Nanobody design against an HPr-rel-A system PqqD family protein

The target was an HPr-rel-A system PqqD family protein from unclassified Ignavibacteria.

Target sequence: MTNYHLQENLAVSDSGFLFHASTGETFTVNETGKTIIKLLQQKKEKDEIFSQLVNEFDIEAGLLEKDYEDFINQLKNFSLIEVK

Starting nanobody, numbered sequentially along the chain: QVQLQESGGGLVQAGGSLTLSCAVSGLTSSVRAVGWFRQAPGKEREFVAAIERRTGTTYYTDSVKGRFTISRDNAKNTVFLQMNSLKPEDTAVYYCAATTRFIVLNPNSEDSYDYWGQGTQVTVSS

In silico complex, binder last:
């Protein structure tokens, strides 16, 4: 089971604005991305995150898998999350 | 497949207004957001504005806030960019772009958009 944790040097606002203190880079996320970031802050696992996204946004789970993995890979590429 | 066609470009005096339209066709139900980008001669293409089709949430680059308004007509599958108080610096080819992704990092980035129109020229004379 792969767990992802937000990088400790990442500042996250309630609006979905992200600031990576060590690089000075800023990011924004759409509403679904904001929900994922909040759940990662709460240390939720993938299954819980998917359940929340499906319920809140009325998304078919089969369509969500690829988008979620792509989003996670983007976070990794920008050094915004760690694998544990 | 998603196709995008821009219209409404042209020549306008500084201080004037234009409305750009982006007609979306094909698998229109799969489109989650539409954005506008622009490219001035000799410059990189830059983000202007975007709108999420479901929520109506909007995003603007700082230089157009208060002057440009993005809006949508989901029944007609069309997104509009109302451009007011135009400046010579707004001269560019304007592109609309669409994403079918549910989860978007940096809705202001070209990398978030998979489908692109051909562009429409906007020229603002002094």
């Amino acid at each position: 089971m792969t767990n992802y944790h937000l990088q400790e040097n990442l500042a996250v606002s309630d609006s979905g604005f992200l600031f990576h203190a060590s690089t000075g880079e800023t990011f924004t996320v759409n509403e679904t991305g904001k929900t994922i970031i909040k759940l990662l802050q709460q240390k939720k696992e993938k299954d819980e995150i998917f359940s929340q996204l499906v319920n809140e946004f009325d998304i078919e789970a089969g369509l969500l898998e690829k988008d979620y993995e792509d989003f996670i890979n983007q976070l990794k590429n920008f050094s915004l999350i760690e694998v544990k | 497949q998603v196709q995008l066609q821009e219209s409404g470009g042209g020549l306008v005096q500084a201080g004037g207004s234009l409305t750009l339209s982006c007609a979306v066709s094909g698998l229109t139900s799969s489109v989650r957001a539409v954005g506008w980008f622009r490219q001035a001669p000799g410059k990189e293409r830059e983000f202007v504005a975007a709108i999420e089709r479901r929520t109506g949430t909007t995003y603007y680059t700082d230089s157009v806030k208060g002057r440009f308004t993005i809006s949508r007509d989901n029944a007609k599958n069309t997104v509009f960019l109302q451009m007011n108080s135009l400046k010579p610096e707004d001269t560019a080819v304007y592109y609309c772009a669409a994403t079918t992704r549910f989860i978007v990092l940096n809705p202001n980035s070209e990398d978030s958009y998979d489908y692109w129109g051909q562009g429409t020229q906007v020229t603002v004379s002094s």

All structures and binding outcomes described here were predicted computationally rather than measured.

Round 1 made the substitution V104G in the nanobody's CDR3, and was classed as strongly affinity-reducing in the prediction. V104 had rested against target N30 and hydrogen-bonded to it through the backbone. With glycine, no reliable binding pose emerged. Glycine retains those backbone groups, so the likely cost was the missing side chain and a more flexible loop. The starting design remained the template, the best design so far and the basis for the next round.

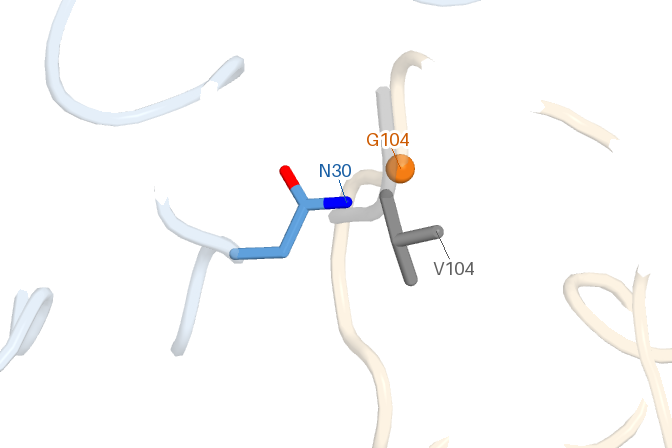
V104G beside target N30, with the old side chain in gray, the new one in orange and target residues in blue. In every panel, a dashed line is a polar contact in that particular model; the discussion ignores those that don't recur across predictions.

Round 2 combined F102I and I103F in CDR3, and this variant was predicted to bind more tightly than the template. I102 kept the backbone hydrogen bonds to target N30, T32 and D67 and the packing against I59 and L63, while adding packing against T32 and D67. At 103, isoleucine had occupied a largely hydrophobic pocket formed by target helix residues I36, L64, D67, Y68 and F71. Phenylalanine touched all of these and also reached T32 and L53, suggesting a fuller fit. Elsewhere, binder E52 gained a hydrogen bond to the backbone of target E31, and binder L105 lost contact with target F71. Neither substitution could be credited alone, and both entered the template.

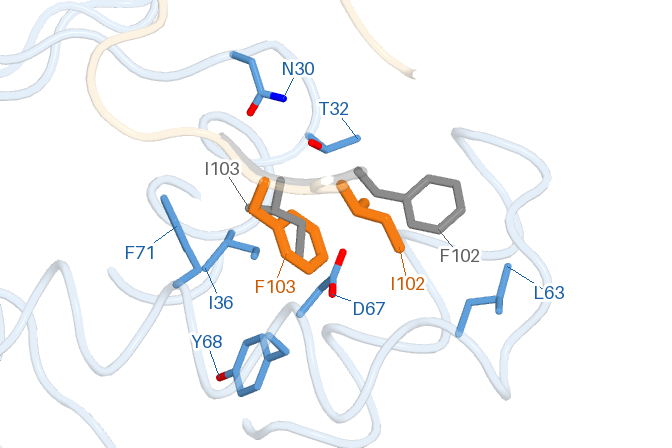
F102I and I103F with target N30, T32, I36, L63, D67, Y68 and F71.

Round 3 tried F103L, which hurt predicted binding badly. Leucine still touched target T32, I36, D67, Y68 and F71, but no longer reached L53 or L64. Binder N106 also lost its packing against target F27, although binder R54 picked up target F57. Since leucine is itself hydrophobic, the pocket appeared to need the reach and shape of the ring as well. F103 was retained.

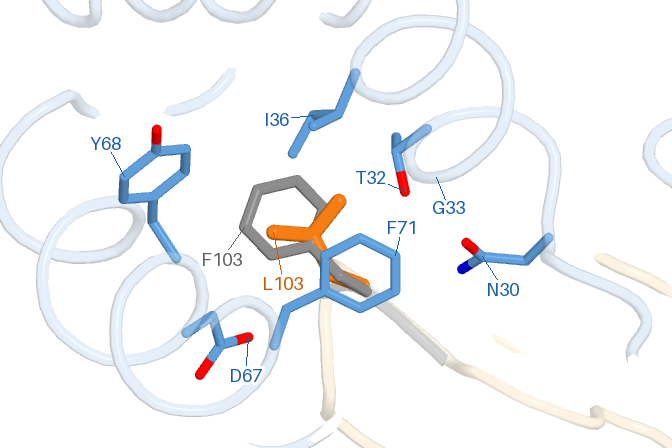
F103L with target N30, T32, G33, I36, D67, Y68 and F71.

Round 4 paired I102F with F103L, and the modelled effect was a large loss of affinity. The contacts of I102 around target I59 and L63, and of F103 in the pocket, gave way to a complex that could not be placed with confidence. F103L had already been damaging alone, and restoring the original phenylalanine next door did not compensate for it. The template was unchanged.

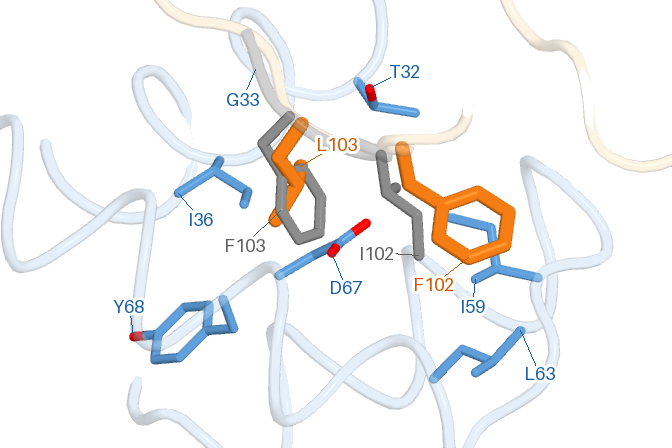
I102F and F103L with target T32, G33, I36, I59, L63, D67 and Y68.

Round 5 introduced R101F and I102V in CDR3, giving a variant expected to bind far less tightly than the template. R101 had only grazed target D67 and Q74, whereas I102 had been well seated against T32, I59, L63 and D67. The variant had no dependable pose. Valine may have been too short for that patch, or phenylalanine may have been a poor replacement for a charged residue near D67, but the pair could not distinguish these explanations. Both were dropped.

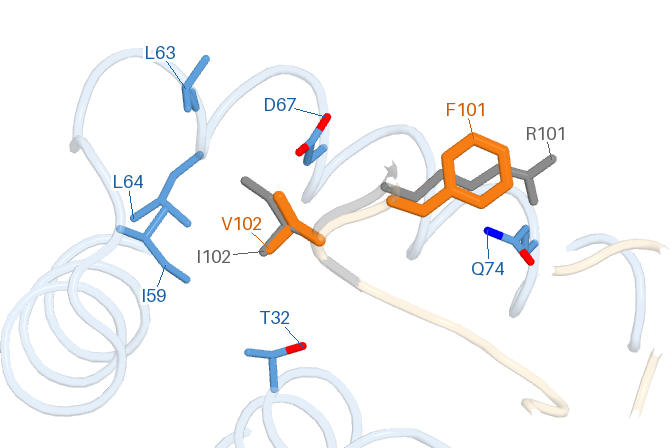
R101F and I102V with target T32, I59, L63, L64, D67 and Q74.

Round 6 tested R54K in CDR2 together with I102S, and predicted binding suffered heavily. R54 had formed a hydrogen bond to the backbone of target F57 and a salt bridge with D58. Lysine keeps the charge but has fewer ways to donate hydrogen bonds, while serine offers little to the hydrophobic target residues I59 and L63 that I102 had covered. Either change could have contributed, and with no credible pose the contacts could not settle it. Neither was kept.

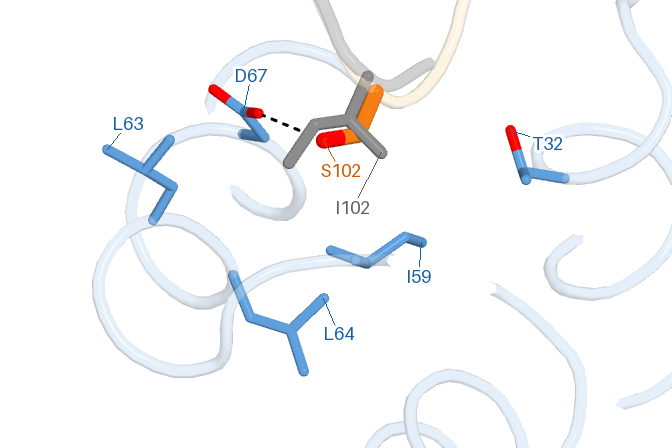
I102S with target T32, I59, L63, L64 and D67.

Round 7 made F103M and L105V in CDR3, a combination computed to be affinity-reducing. Methionine held on to target I36, D67, Y68 and F71 but lost T32, L53 and L64, again consistent with an incompletely filled pocket. L105 had lain against target F27, Q74, L75 and F78. Valine exchanged L75 for F71 and added a backbone hydrogen bond to Q74. Binder T55 and P107 gained packing against target F57 and N30, respectively, while binder N106 lost target F27. The loss was milder than with F103L, but could not be divided between the substitutions. The template stayed as it was.

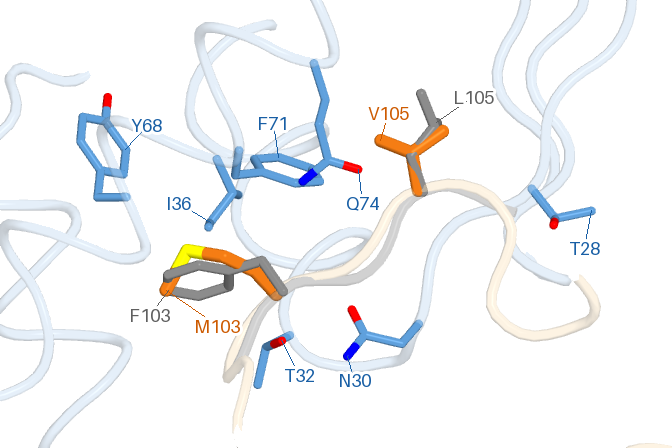
F103M and L105V with target T28, N30, T32, I36, Y68, F71 and Q74.

Round 8 examined L105Y, and the resulting complex was predicted to be much weaker than the template's. Leucine had fitted between the target strand carrying F27 and the helix carrying Q74, L75 and F78. Tyrosine yielded no trustworthy pose. Its larger, rigid ring and polar hydroxyl probably suited this space poorly, since the smaller valine had at least allowed a defined complex. L105 was retained.

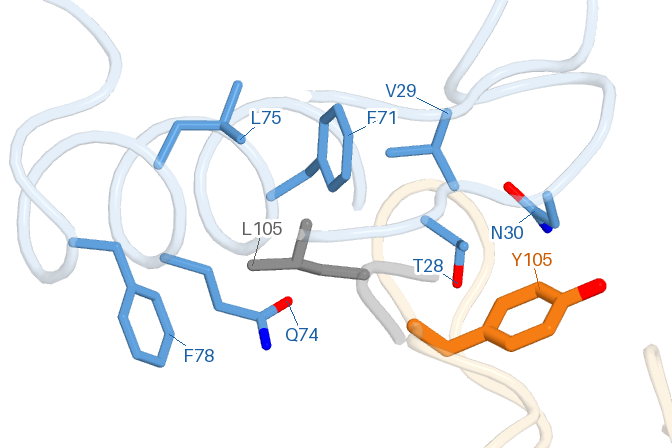
L105Y laid onto the earlier design's pose, with target T28, V29, N30, F71, Q74, L75 and F78.

Round 9 brought in F103K and V104T, which sharply weakened modelled binding. The template had F103 in the pocket and V104 against target N30, but the variant's placement was uncertain. Burying a lysine charge among hydrophobic side chains would be costly, even with target D67 nearby. Threonine resembles valine in shape but is more polar, and its own effect could not be separated. Both were discarded.

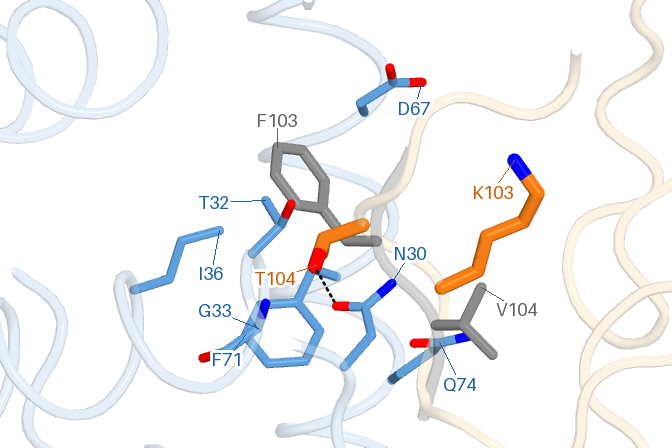
F103K and V104T with target N30, T32, G33, I36, D67, F71 and Q74.

Round 10 combined F103L with V104I, and the prediction was a steep fall in affinity. No convincing pose remained to show what became of the pocket contacts or the hydrogen bonds to target N30. F103L alone was enough to account for a large loss, so this round said little about isoleucine at 104 except that it provided no rescue. The template was kept.

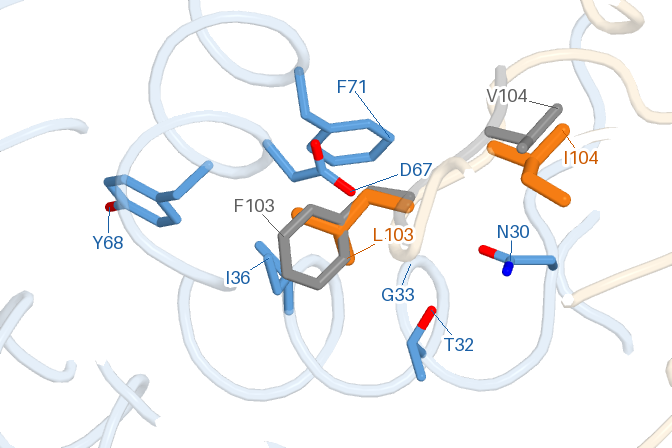
F103L and V104I with target N30, T32, G33, I36, D67, Y68 and F71.

Round 11 made N106D in CDR3, and the variant was computed to bind far more weakly than the template. Like asparagine, aspartate packed against target F27 and hydrogen-bonded to the backbone of T28, including a backbone-to-backbone bond. Binder L105 lost target Q74 and binder R54 gained target F57, but such small shifts did not explain the size of the loss. One possibility was that a negative charge is unfavorable beside an aromatic ring and the edge of a strand. N106 stayed.

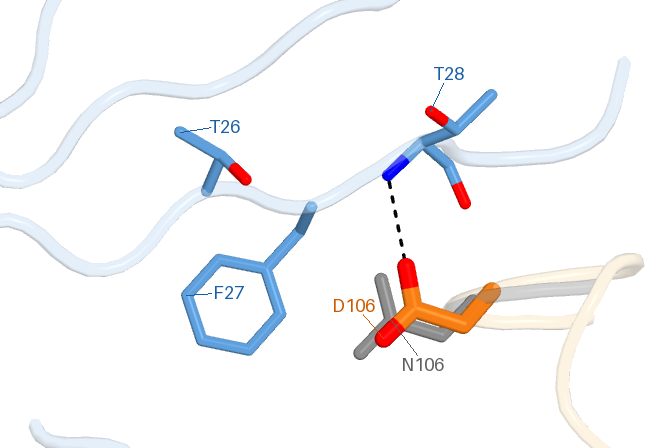
N106D with target T26, F27 and T28.

Round 12 joined T57I in CDR2 to N106D, and the pair hurt predicted binding. Binder T57 had only brushed target E31, and isoleucine packed against it. D106, however, lost asparagine's hydrogen bonds and F27 contact, and hardly reached target T28. Binder P107 also came away from T28, binder E52 lost its bond to the E31 backbone, and binder L105 traded target Q74 for F71. The penalty was smaller than for N106D alone, so T57I may have softened it, although the contacts gave no clear reason. Neither was adopted.

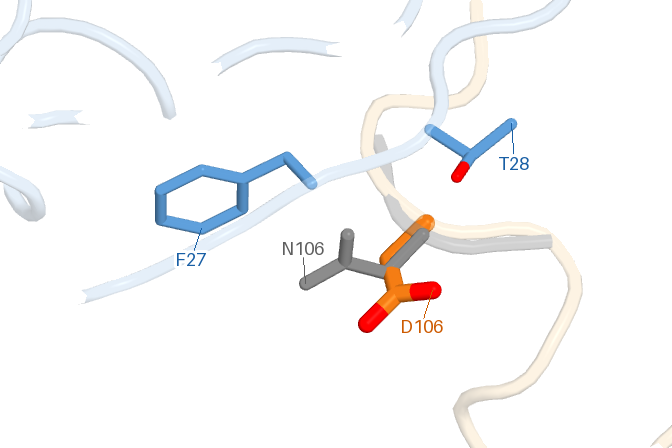
N106D with target F27 and T28.

Round 13 tested P107I in CDR3, which the prediction classed as affinity-enhancing. Proline had packed against target strand residues T28 and V29. Isoleucine kept the T28 packing, gave up V29 and formed a backbone-to-backbone hydrogen bond with T28, while binder N106 lost its equivalent bond. Proline has no backbone NH and restricts the chain, so replacing it plausibly let the loop pair more comfortably with the strand. In CDR2, R54 and T55 gained packing against target F57, although binder E52 now lay close to the like charge of target E31. P107I was carried into the template.

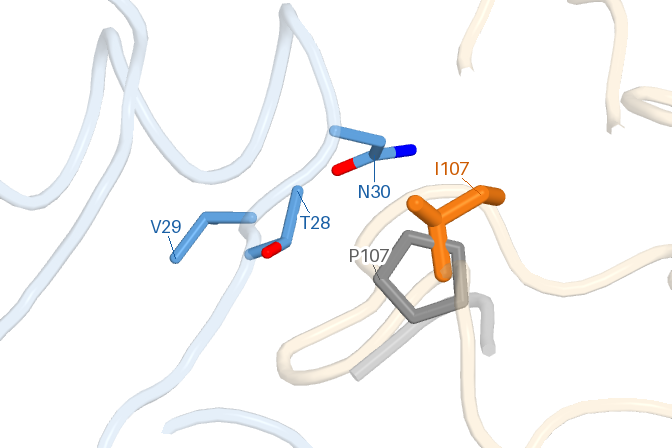
P107I with target T28, V29 and N30.

Round 14 paired T55G in CDR2 with V104I, and the variant was expected to bind about as tightly as the template. Binder T55 had touched target E31 and F57, whereas glycine made no lasting contact. I104 reproduced valine's packing and hydrogen bonds with target N30. The T55 contacts therefore seemed dispensable, unless isoleucine was offsetting their loss. The template was not replaced.

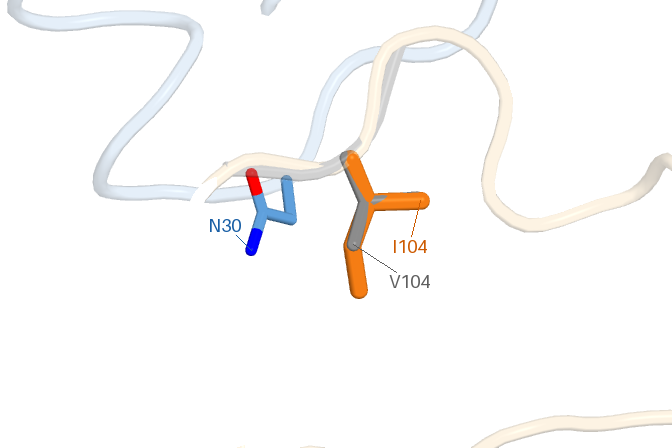
V104I beside target N30.

Round 15 tried V104I alone, which left predicted binding essentially unchanged. The interactions with target N30 were preserved, while binder R54 lost packing against target F57 and binder I102 lost target L64. Given the result with glycine, position 104 appeared to need a side chain but to gain nothing from the extra carbon. This also suggested that T55G had been roughly neutral. V104 remained.

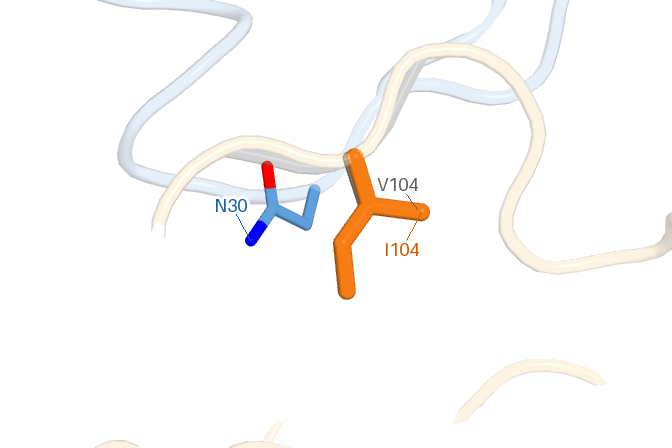
V104I and its target neighbor N30.

Round 16 made T57A and N106F, a pair modelled as affinity-reducing. Binder T57 had by now formed a hydrogen bond to target E31, and alanine kept only the packing. F106 touched target F27 and F78 but lacked asparagine's hydrogen bond to the T28 backbone. Binder L105 gained a backbone bond with T28, while the contacts of binder R54 with target F57 and binder I102 with target L64 lapsed. The added aromatic packing apparently did not repay the lost polar interactions, though neither substitution was isolated. Both were left out.

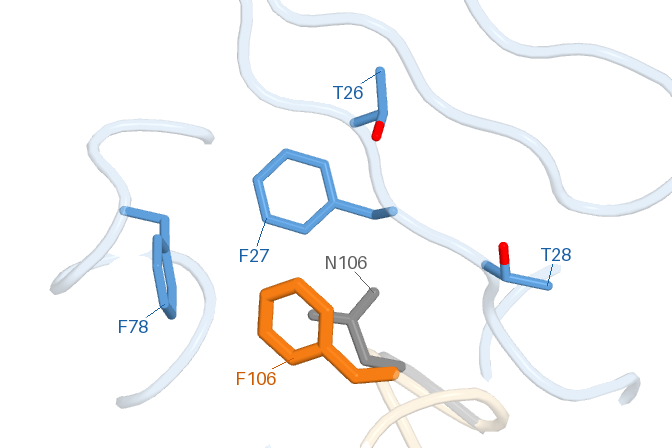
N106F with target T26, F27, T28 and F78.

The best design overall was the template from round 13, carrying F102I, I103F and P107I. It had a confidently modelled interface and was predicted to bind far better than the starting nanobody.

Final sequence: QVQLQESGGGLVQAGGSLTLSCAVSGLTSSVRAVGWFRQAPGKEREFVAAIERRTGTTYYTDSVKGRFTISRDNAKNTVFLQMNSLKPEDTAVYYCAATTRIFVLNINSEDSYDYWGQGTQVTVSS

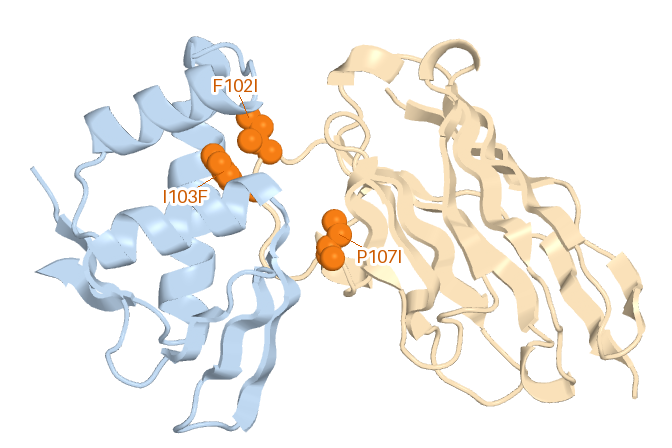
The final complex, with the target in pale blue, the binder in pale orange and side chains that differ from the start as orange spheres.

For this target, the predictions favored an interface carried by CDR3 positions 102 to 107. The clearest preference was for phenylalanine at 103, filling the target pocket lined by I36, L53, L64, Y68 and F71. Beside it, the best design used isoleucine at 102 against target I59 and L63, with its backbone bonded to N30, T32 and D67. Position 104 accepted valine or isoleucine against target N30, and leucine suited 105 among target F27, F71, F78 and L80. Along the target strand, the predictions favored neutral, hydrogen-bonding asparagine at 106 and isoleucine over proline at 107, both engaging T28. CDR2 added contacts around target E31 and F57, of which those from T55 appeared expendable. The predictions argued against leucine at 103, glycine at 104, tyrosine at 105 and aspartate at 106. On the weaker evidence of paired substitutions, they also disfavored methionine or lysine at 103, smaller side chains at 102 and phenylalanine at 106.